The target is Ferredoxin-6: MAKITYIEHGGAEHVVEVANGLTVMEGARDNNIPGIEADCGGACACSTCHVYVDSAWVEKLPAMDGMEEDMLDFAFEPKPGQSRLTCQLRVSDALDGLVVRMPERQI

The starting minibinder is: GAAKLFERYYRAARKLGGKPSPYYRAMFAMPRFVDKVINRLKELYEGDEELKKILEYIRKNFKKMSDVELTATFYFHRSLFRKARQ

Predicted complex (target, then binder):
Amino acid sequence: MAKITYIEHGGAEHVVEVANGLTVMEGARDNNIPGIEADCGGACACSTCHVYVDSAWVEKLPAMDGMEEDMLDFAFEPKPGQSRLTCQLRVSDALDGLVVRMPERQI
Amino acid sequence: GAAKLFERYYRAARKLGGKPSPYYRAMFAMPRFVDKVINRLKELYEGDEELKKILEYIRKNFKKMSDVELTATFYFHRSLFRKARQ
Repeated sequence: MAKITYIEHGGAEHVVEVANGLTVMEGARDNNIPGIEADCGGACACSTCHVYVDSAWVEKLPAMDGMEEDMLDFAFEPKPGQSRLTCQLRVSDALDGLVVRMPERQI
Repeated sequence: GAAKLFERYYRAARKLGGKPSPYYRAMFAMPRFVDKVINRLKELYEGDEELKKILEYIRKNFKKMSDVELTATFYFHRSLFRKARQ
């Protein structure tokens, strides 16, 4: 389990517990958190599960692979170093306390 | 302009063997996302009528595109997003 904080663009915070093995994207969808569209359902074939990772967490996440990097070019206002696709972030105890911020829009 | 840029990506894709990665092919299997991409590019390049025509051609034809064409289309779209950001 990990407690994950999803912050809407307008500042509303959602703290949910997400089971290990799910993705951060699935945590948002399963808890009806607005701001993630996830058109491809997590296949990394779209850019619509984009978030900005809080600065305290950027160094703790696994490195992006090339397909995530490619798809982030299609995201709304990607921020190098902060932008991630939440379908690529698998929840484990190591992510307990993760904070992510939704962009103003997806694409 | 935009037609020459697309042709440049077509030639580059041909040199690479024209085989899109599985996730490029998956992207183009989702018409809703393809529509979002095209609509966003039309917003970013408002007033560019040549590009608008090319984007509409892609919207109408992407399901019939060869592997080389899909690869070229992917990189064409990506370059336009990158250019819009500087």

All structures and effects on binding described here are computed, and none has been tested by experiment.

The first trial mutates the binder's Phe33 to Tyr, Lys36 to Arg and Tyr75 to Glu, and predicted binding is stronger. Phe33, in helix 3, lies against the target's Cys46, Ser47, Thr48, Met71 and Ile107. Tyrosine keeps the aromatic ring, reaches the target's Asp39 and adds a hydroxyl, forming hydrogen bonds to Ser47 and its backbone. Arg36 preserves the lysine's salt bridges to the target's Glu37 and Asp39, while position 75 makes no steady contact in either form. The new hydrogen bonds are a plausible source of the gain, though no mutation is tested alone. All three carry forward in the best design so far, the incumbent.

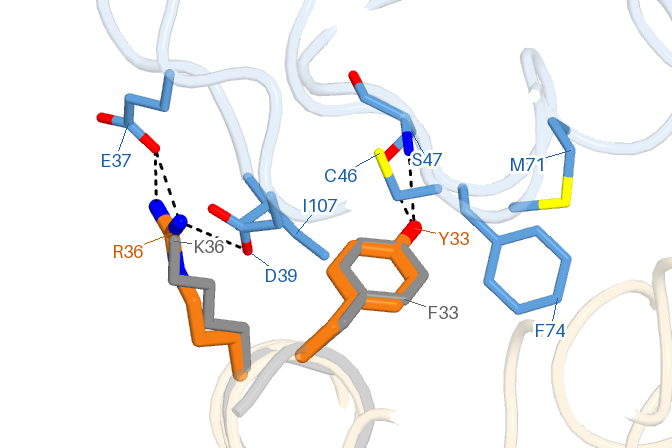
Phe33 to Tyr and Lys36 to Arg near the target's Glu37, Asp39, Cys46 and Ser47, with old side chains gray, new ones orange and target residues blue. Throughout, dashed lines are the polar contacts of just the one model drawn; the text counts only contacts that most of the models share.

Trial 2 changes Tyr23 to Phe, Glu43 to Asp and Arg85 to Asp. Computed binding goes down sharply, and the incumbent stays. In helix 2, Phe23 finds nonpolar contacts but cannot make the tyrosine's hydrogen bond to the target's Asp70. The shorter Asp43 loses the salt bridge to the target's Arg105. In helix 5, Asp85 gives up both a salt bridge and a backbone hydrogen bond to the target's Asp73, and only grazes its Pro78. Polar links thus disappear at three separate sites.

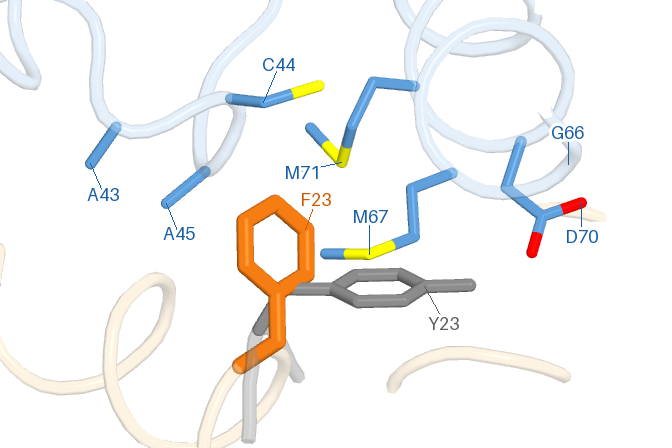
Tyr23 to Phe, with the target's Cys44, Ala45, Met67, Asp70 and Met71.

Trial 3 combines Tyr23 to Phe with Phe74 to Trp and Arg78 to Lys, and predicted affinity is much lower. The binder's position 23 again loses its hydrogen bond to the target's Asp70. Trp74, in helix 5, meets the same target residues as the smaller ring did: Asp70, Met71 and Phe74. Arg78 bridges the target's Asp70 and Asp73, whereas lysine, with its more compact charged group, bridges only Asp70. Weaker anchoring to this acidic helix may explain the loss, and the mutations are dropped.

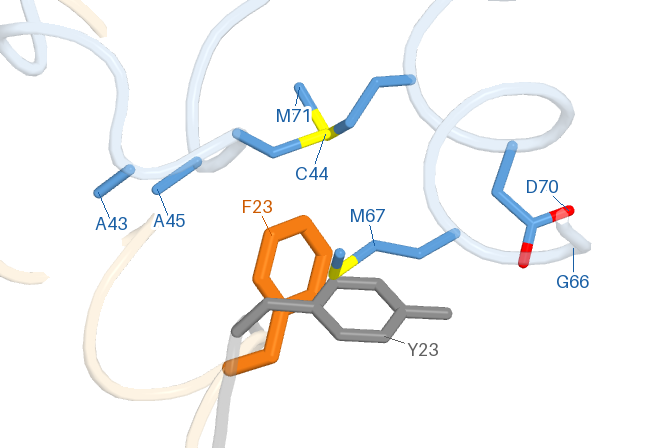
Tyr23 to Phe beside the target's Ala45, Met67, Asp70 and Met71.

In trial 4, Tyr23 to His, Arg36 to Phe and Arg85 to His are together predicted to diminish binding greatly. His23 touches the target's Met67 and Met71 but makes no hydrogen bond to its Asp70. Phe36 still rests on the target's Ile107, yet an uncharged ring cannot form salt bridges with Glu37 and Asp39. His85 retains only the target's Pro78. The acidic surface loses several partners at once, and the incumbent stands.

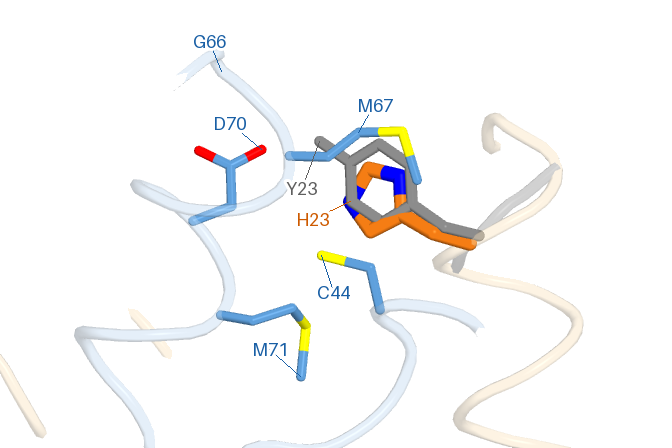
Tyr23 to His, with the target's Met67, Asp70 and Met71.

Trial 5 mutates Arg14 to Lys and Arg82 to Lys, leaving predicted binding about the same. Position 14, in helix 1, has no lasting target contact with either residue. Lys82 still touches the target's Asp73 but loses the salt bridge. The binder's Arg85 also loses its bridge to that residue, while gaining a hydrogen bond to the backbone of the target's Ala75. Some rearrangement of charges here appears tolerable, but the incumbent is kept.

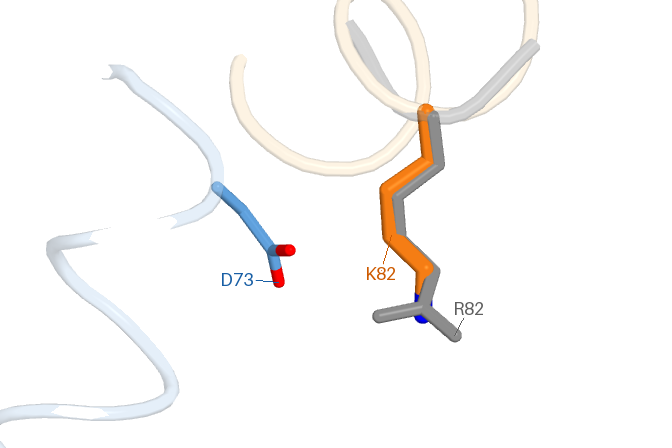
Arg82 to Lys beside the target's Asp73.

With Arg78 to Ile and Arg82 to Tyr in trial 6, computed binding goes down steeply, and the binder cannot be placed reliably on the target. In the incumbent, these helix 5 arginines form salt bridges to the target's Asp70 and Asp73. Both replacements are uncharged, so lost charge pairing is a likely cause, although there are no dependable new contacts to inspect. Neither is adopted.

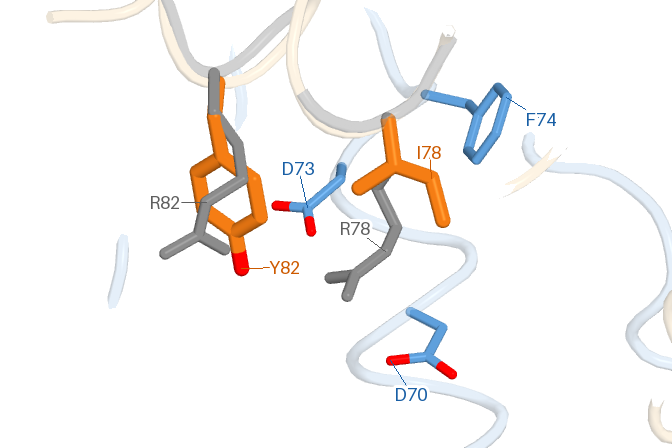
Arg78 to Ile and Arg82 to Tyr, overlaid on the incumbent's pose near the target's Asp70, Asp73 and Phe74.

Trial 7 introduces Arg32 to Glu, Arg36 to Glu and Phe74 to Pro. Predicted binding is far weaker, again without a trustworthy pose. Both helix 3 arginines pair with the target's Asp39, and Arg36 also with its Glu37, so glutamates would be expected to turn attraction into repulsion. Proline removes the binder's ring from the target's Met71 and Phe74 and may also distort helix 5. Any of these could account for the result, and the incumbent remains.

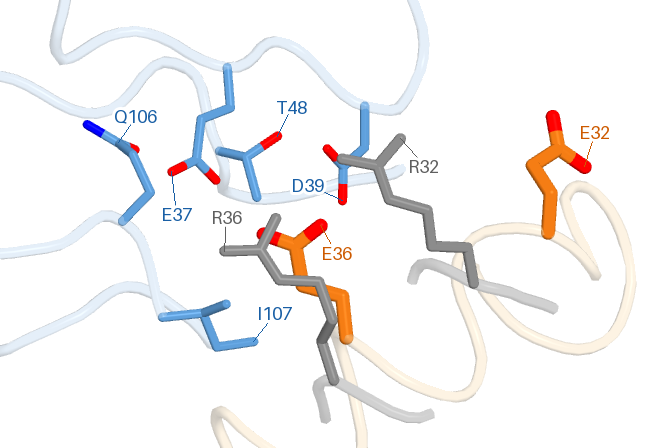
Arg32 to Glu and Arg36 to Glu, overlaid on the incumbent's pose near the target's Glu37, Asp39 and Ile107.

Trial 8 changes Arg40 to Tyr and Phe81 to Gln, and predicted affinity is much lower. Arg40, in helix 3, lies along the target's Phe76 and Ile107, close to the like charge of its Arg105. Tyrosine removes that possible repulsion but loses Phe76. In helix 5, Gln81 only brushes the target's Asp73 and Phe74, where the ring sat firmly, and the binder's own Phe74 loses contact with the target's Asp70 and Met71. Poorer packing probably outweighs any electrostatic relief, and both mutations are discarded.

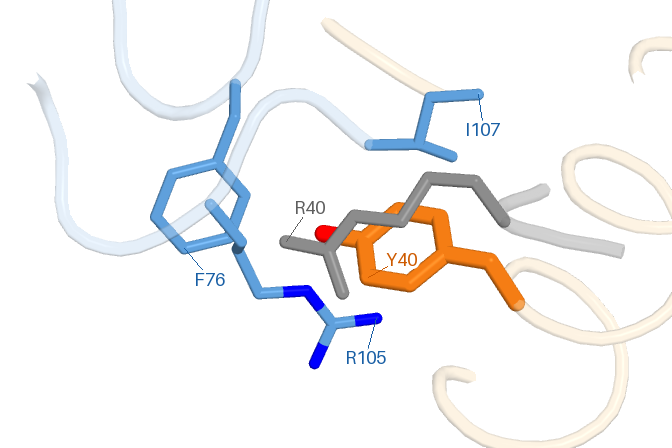
Arg40 to Tyr among the target's Phe76, Arg105 and Ile107.

Trial 9, Phe81 to Trp with Arg85 to Tyr, is predicted to diminish binding greatly. Trp81 extends to the target's Ala75 and Ile107 and hydrogen bonds to the backbone of its Asp73 and Ala75. Tyr85 trades the arginine's links to Asp73 for a hydrogen bond to the backbone of the target's Glu77. The lost charge or the added bulk may be costly, but the contacts do not settle which. New hydrogen bonds evidently do not guarantee a gain, and the incumbent holds.

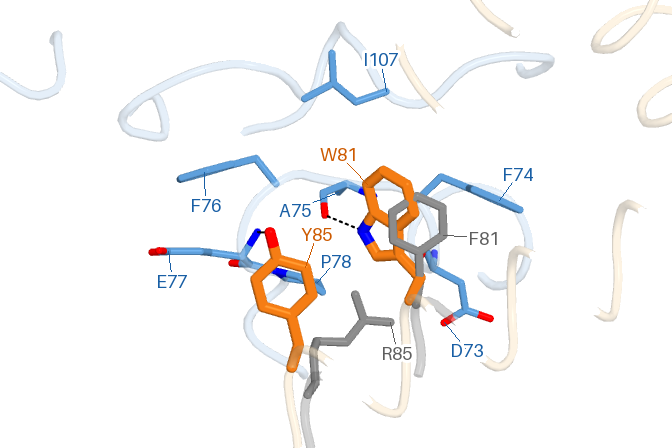
Phe81 to Trp and Arg85 to Tyr along the target's Asp73 to Pro78.

In trial 10, Arg78 to Lys and Phe81 to Leu make predicted binding weaker. Lys78 again bridges the target's Asp70 but not its Asp73. Leu81 keeps a nonpolar contact with the target's Phe74 but, lacking the broad ring, no longer touches Asp73. Both mutations are chemically conservative, yet each seems to loosen the hold on the same helix, and neither is kept.

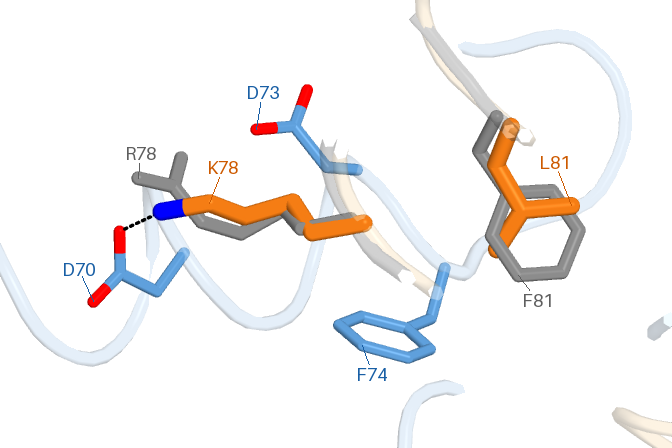
Arg78 to Lys and Phe81 to Leu, with the target's Asp70, Asp73 and Phe74.

Trial 11 pairs Tyr33 to Leu with Phe81 to Leu, and computed binding goes down sharply. Leu81 behaves as before. Leu33 retains only the target's Cys46, losing the hydrogen bonds to its Ser47 and the contacts with its Asp39, Thr48, Met71 and Ile107. The drop is larger than in trial 10, which shares Leu81, suggesting that a smaller aliphatic side chain fills the tyrosine's site poorly. The incumbent is unchanged.

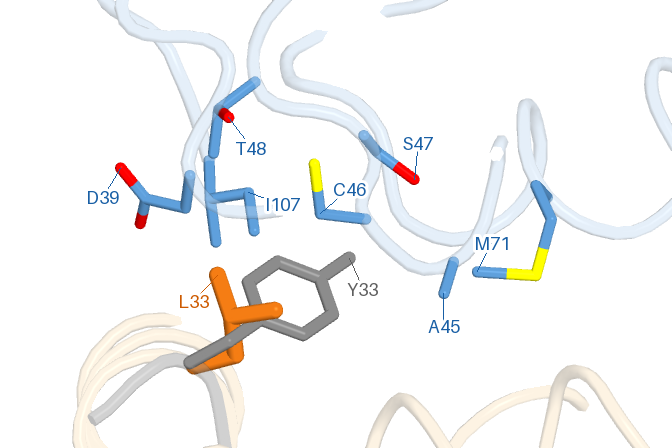
Tyr33 to Leu among the target's Cys46, Ser47, Thr48, Met71 and Ile107.

Trial 12 mutates Tyr33 to Glu and Arg85 to Phe. Predicted affinity is far lower, and no reliable bound arrangement emerges. Glutamate would put a negative charge in a partly nonpolar site beside the target's Asp39, while phenylalanine cannot reproduce the arginine's polar links to the target's Asp73. These explanations rest on the incumbent's structure alone, and the variant is set aside.

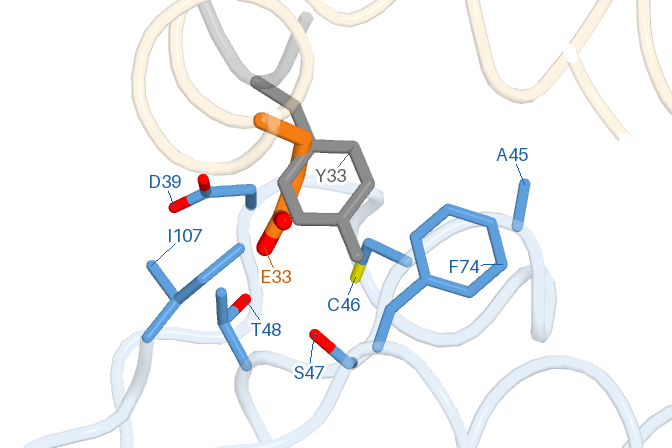
Tyr33 to Glu, overlaid on the incumbent's pose near the target's Asp39, Cys46, Ser47 and Ile107.

In trial 13, Ser21 to Lys and His77 to Met are predicted to boost binding. Ser21, in a loop, has no steady target contact, and lysine just grazes the target's Asp70. Met77, in helix 5, meets the target's Phe74 as histidine did, while the binder's Tyr33 loses contact with the target's Met71. The contacts do not clearly explain the gain. A flexible nonpolar side chain may suit the target's ring better, and an extra positive charge may suit the acidic surface. Both mutations enter the new incumbent.

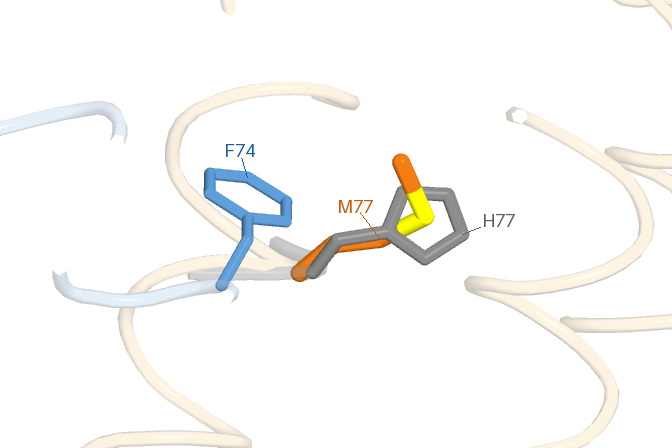
His77 to Met beside the target's Phe74.

Trial 14 makes Arg40 to Met, Glu43 to Arg and Phe81 to Trp, and predicted binding is much weaker. Met40 loses the target's Phe76 and scarcely reaches its Ile107. Reversing the charge at position 43 removes the salt bridge to the target's Arg105. Trp81 again adds backbone hydrogen bonds, but the binder's Arg85 loses its own to the target's Asp73. Lys21 gains a salt bridge to the target's Asp70, which apparently cannot offset the losses. The incumbent stays.

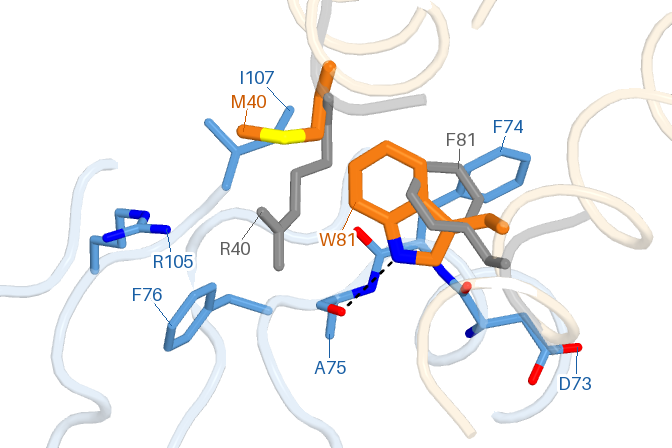
Arg40 to Met and Phe81 to Trp, with the target's Asp73, Phe74, Phe76 and Ile107.

With Tyr23 to Lys, Phe81 to Tyr and Arg85 to Asp in trial 15, computed binding goes down steeply. Despite its charge, Lys23 forms no salt bridge to the target's Asp70 and keeps only its Met67. Tyr81 retains the target's Phe74 but loses Asp73, and Asp85 makes no lasting contact. Complementary charge seems of little use without suitable geometry, and the mutations are not retained.

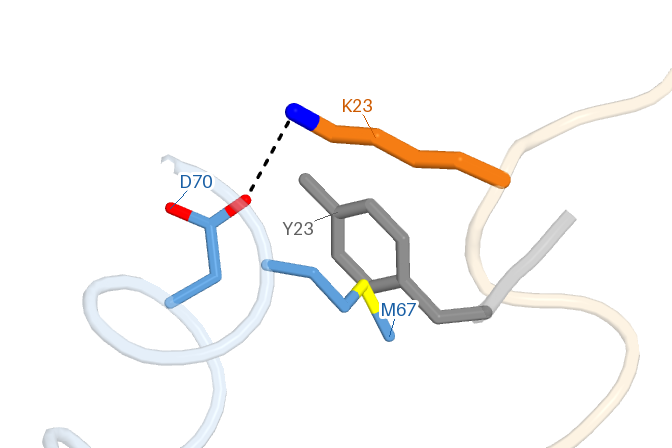
Tyr23 to Lys near the target's Met67 and Asp70, with the incumbent overlaid on the new pose.

Trial 16 changes Lys21 to Arg and Phe81 to Ile, and predicted affinity is lower. Arg21 loses the lysine's faint contact with the target's Asp70. Ile81 touches the target's Phe74 but not its Asp73, and the binder's Met77 also loses contact with that ring. A branched side chain may fit less well here than phenylalanine, and the incumbent is kept.

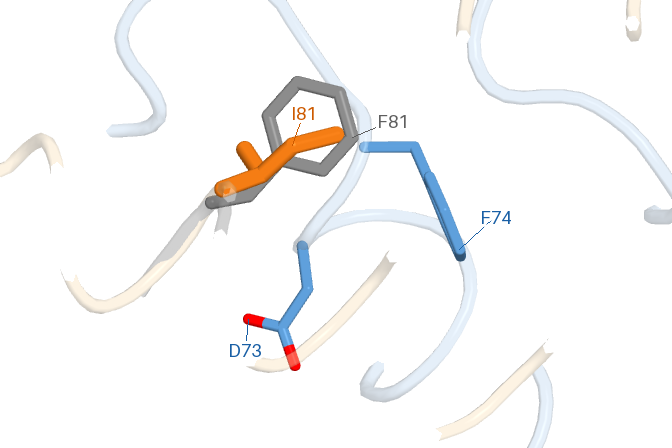
Phe81 to Ile beside the target's Asp73 and Phe74.

The best design overall comes from trial 13 and carries Lys21, Tyr33, Arg36, Glu75 and Met77. Its predicted binding is far stronger than that of the starting design, and its interface is modeled with confidence.

Its sequence is: GAAKLFERYYRAARKLGGKPKPYYRAMFAMPRYVDRVINRLKELYEGDEELKKILEYIRKNFKKMSDVELTATFEFMRSLFRKARQ

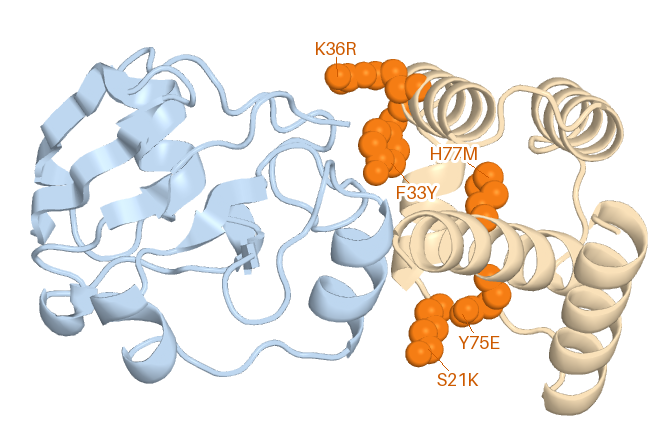
The whole final complex, with the target pale blue, the binder pale orange and side chains that differ from the start as orange spheres.

For this target, the predictions favor nonpolar packing bordered by well-placed polar partners. The binder's Met27, Val37, Phe74, Met77 and Phe81 gather around the target's Phe74. Every variant replacing Phe81 fares worse, whether the substitute is smaller, larger or more polar. Tyrosine is favored at binder positions 33 and 23, where it combines ring contacts with hydrogen bonds to the target's Ser47 and Asp70, respectively.

The predictions also favor arginine at binder position 36, facing the target's Glu37 and Asp39, and at 78 and 85, facing its Asp70 and Asp73. Position 82 tolerates lysine. The binder's Arg40 supplies packing against the target's Phe76 and Ile107, and Glu43 has the length and charge to pair with its Arg105. Because mutations come in groups, these individual preferences are inferences. Taken together, the models argue against replacing the interface arginines with acidic or uncharged residues, giving up either tyrosine's hydrogen bonding, or enlarging a ring merely to add contacts.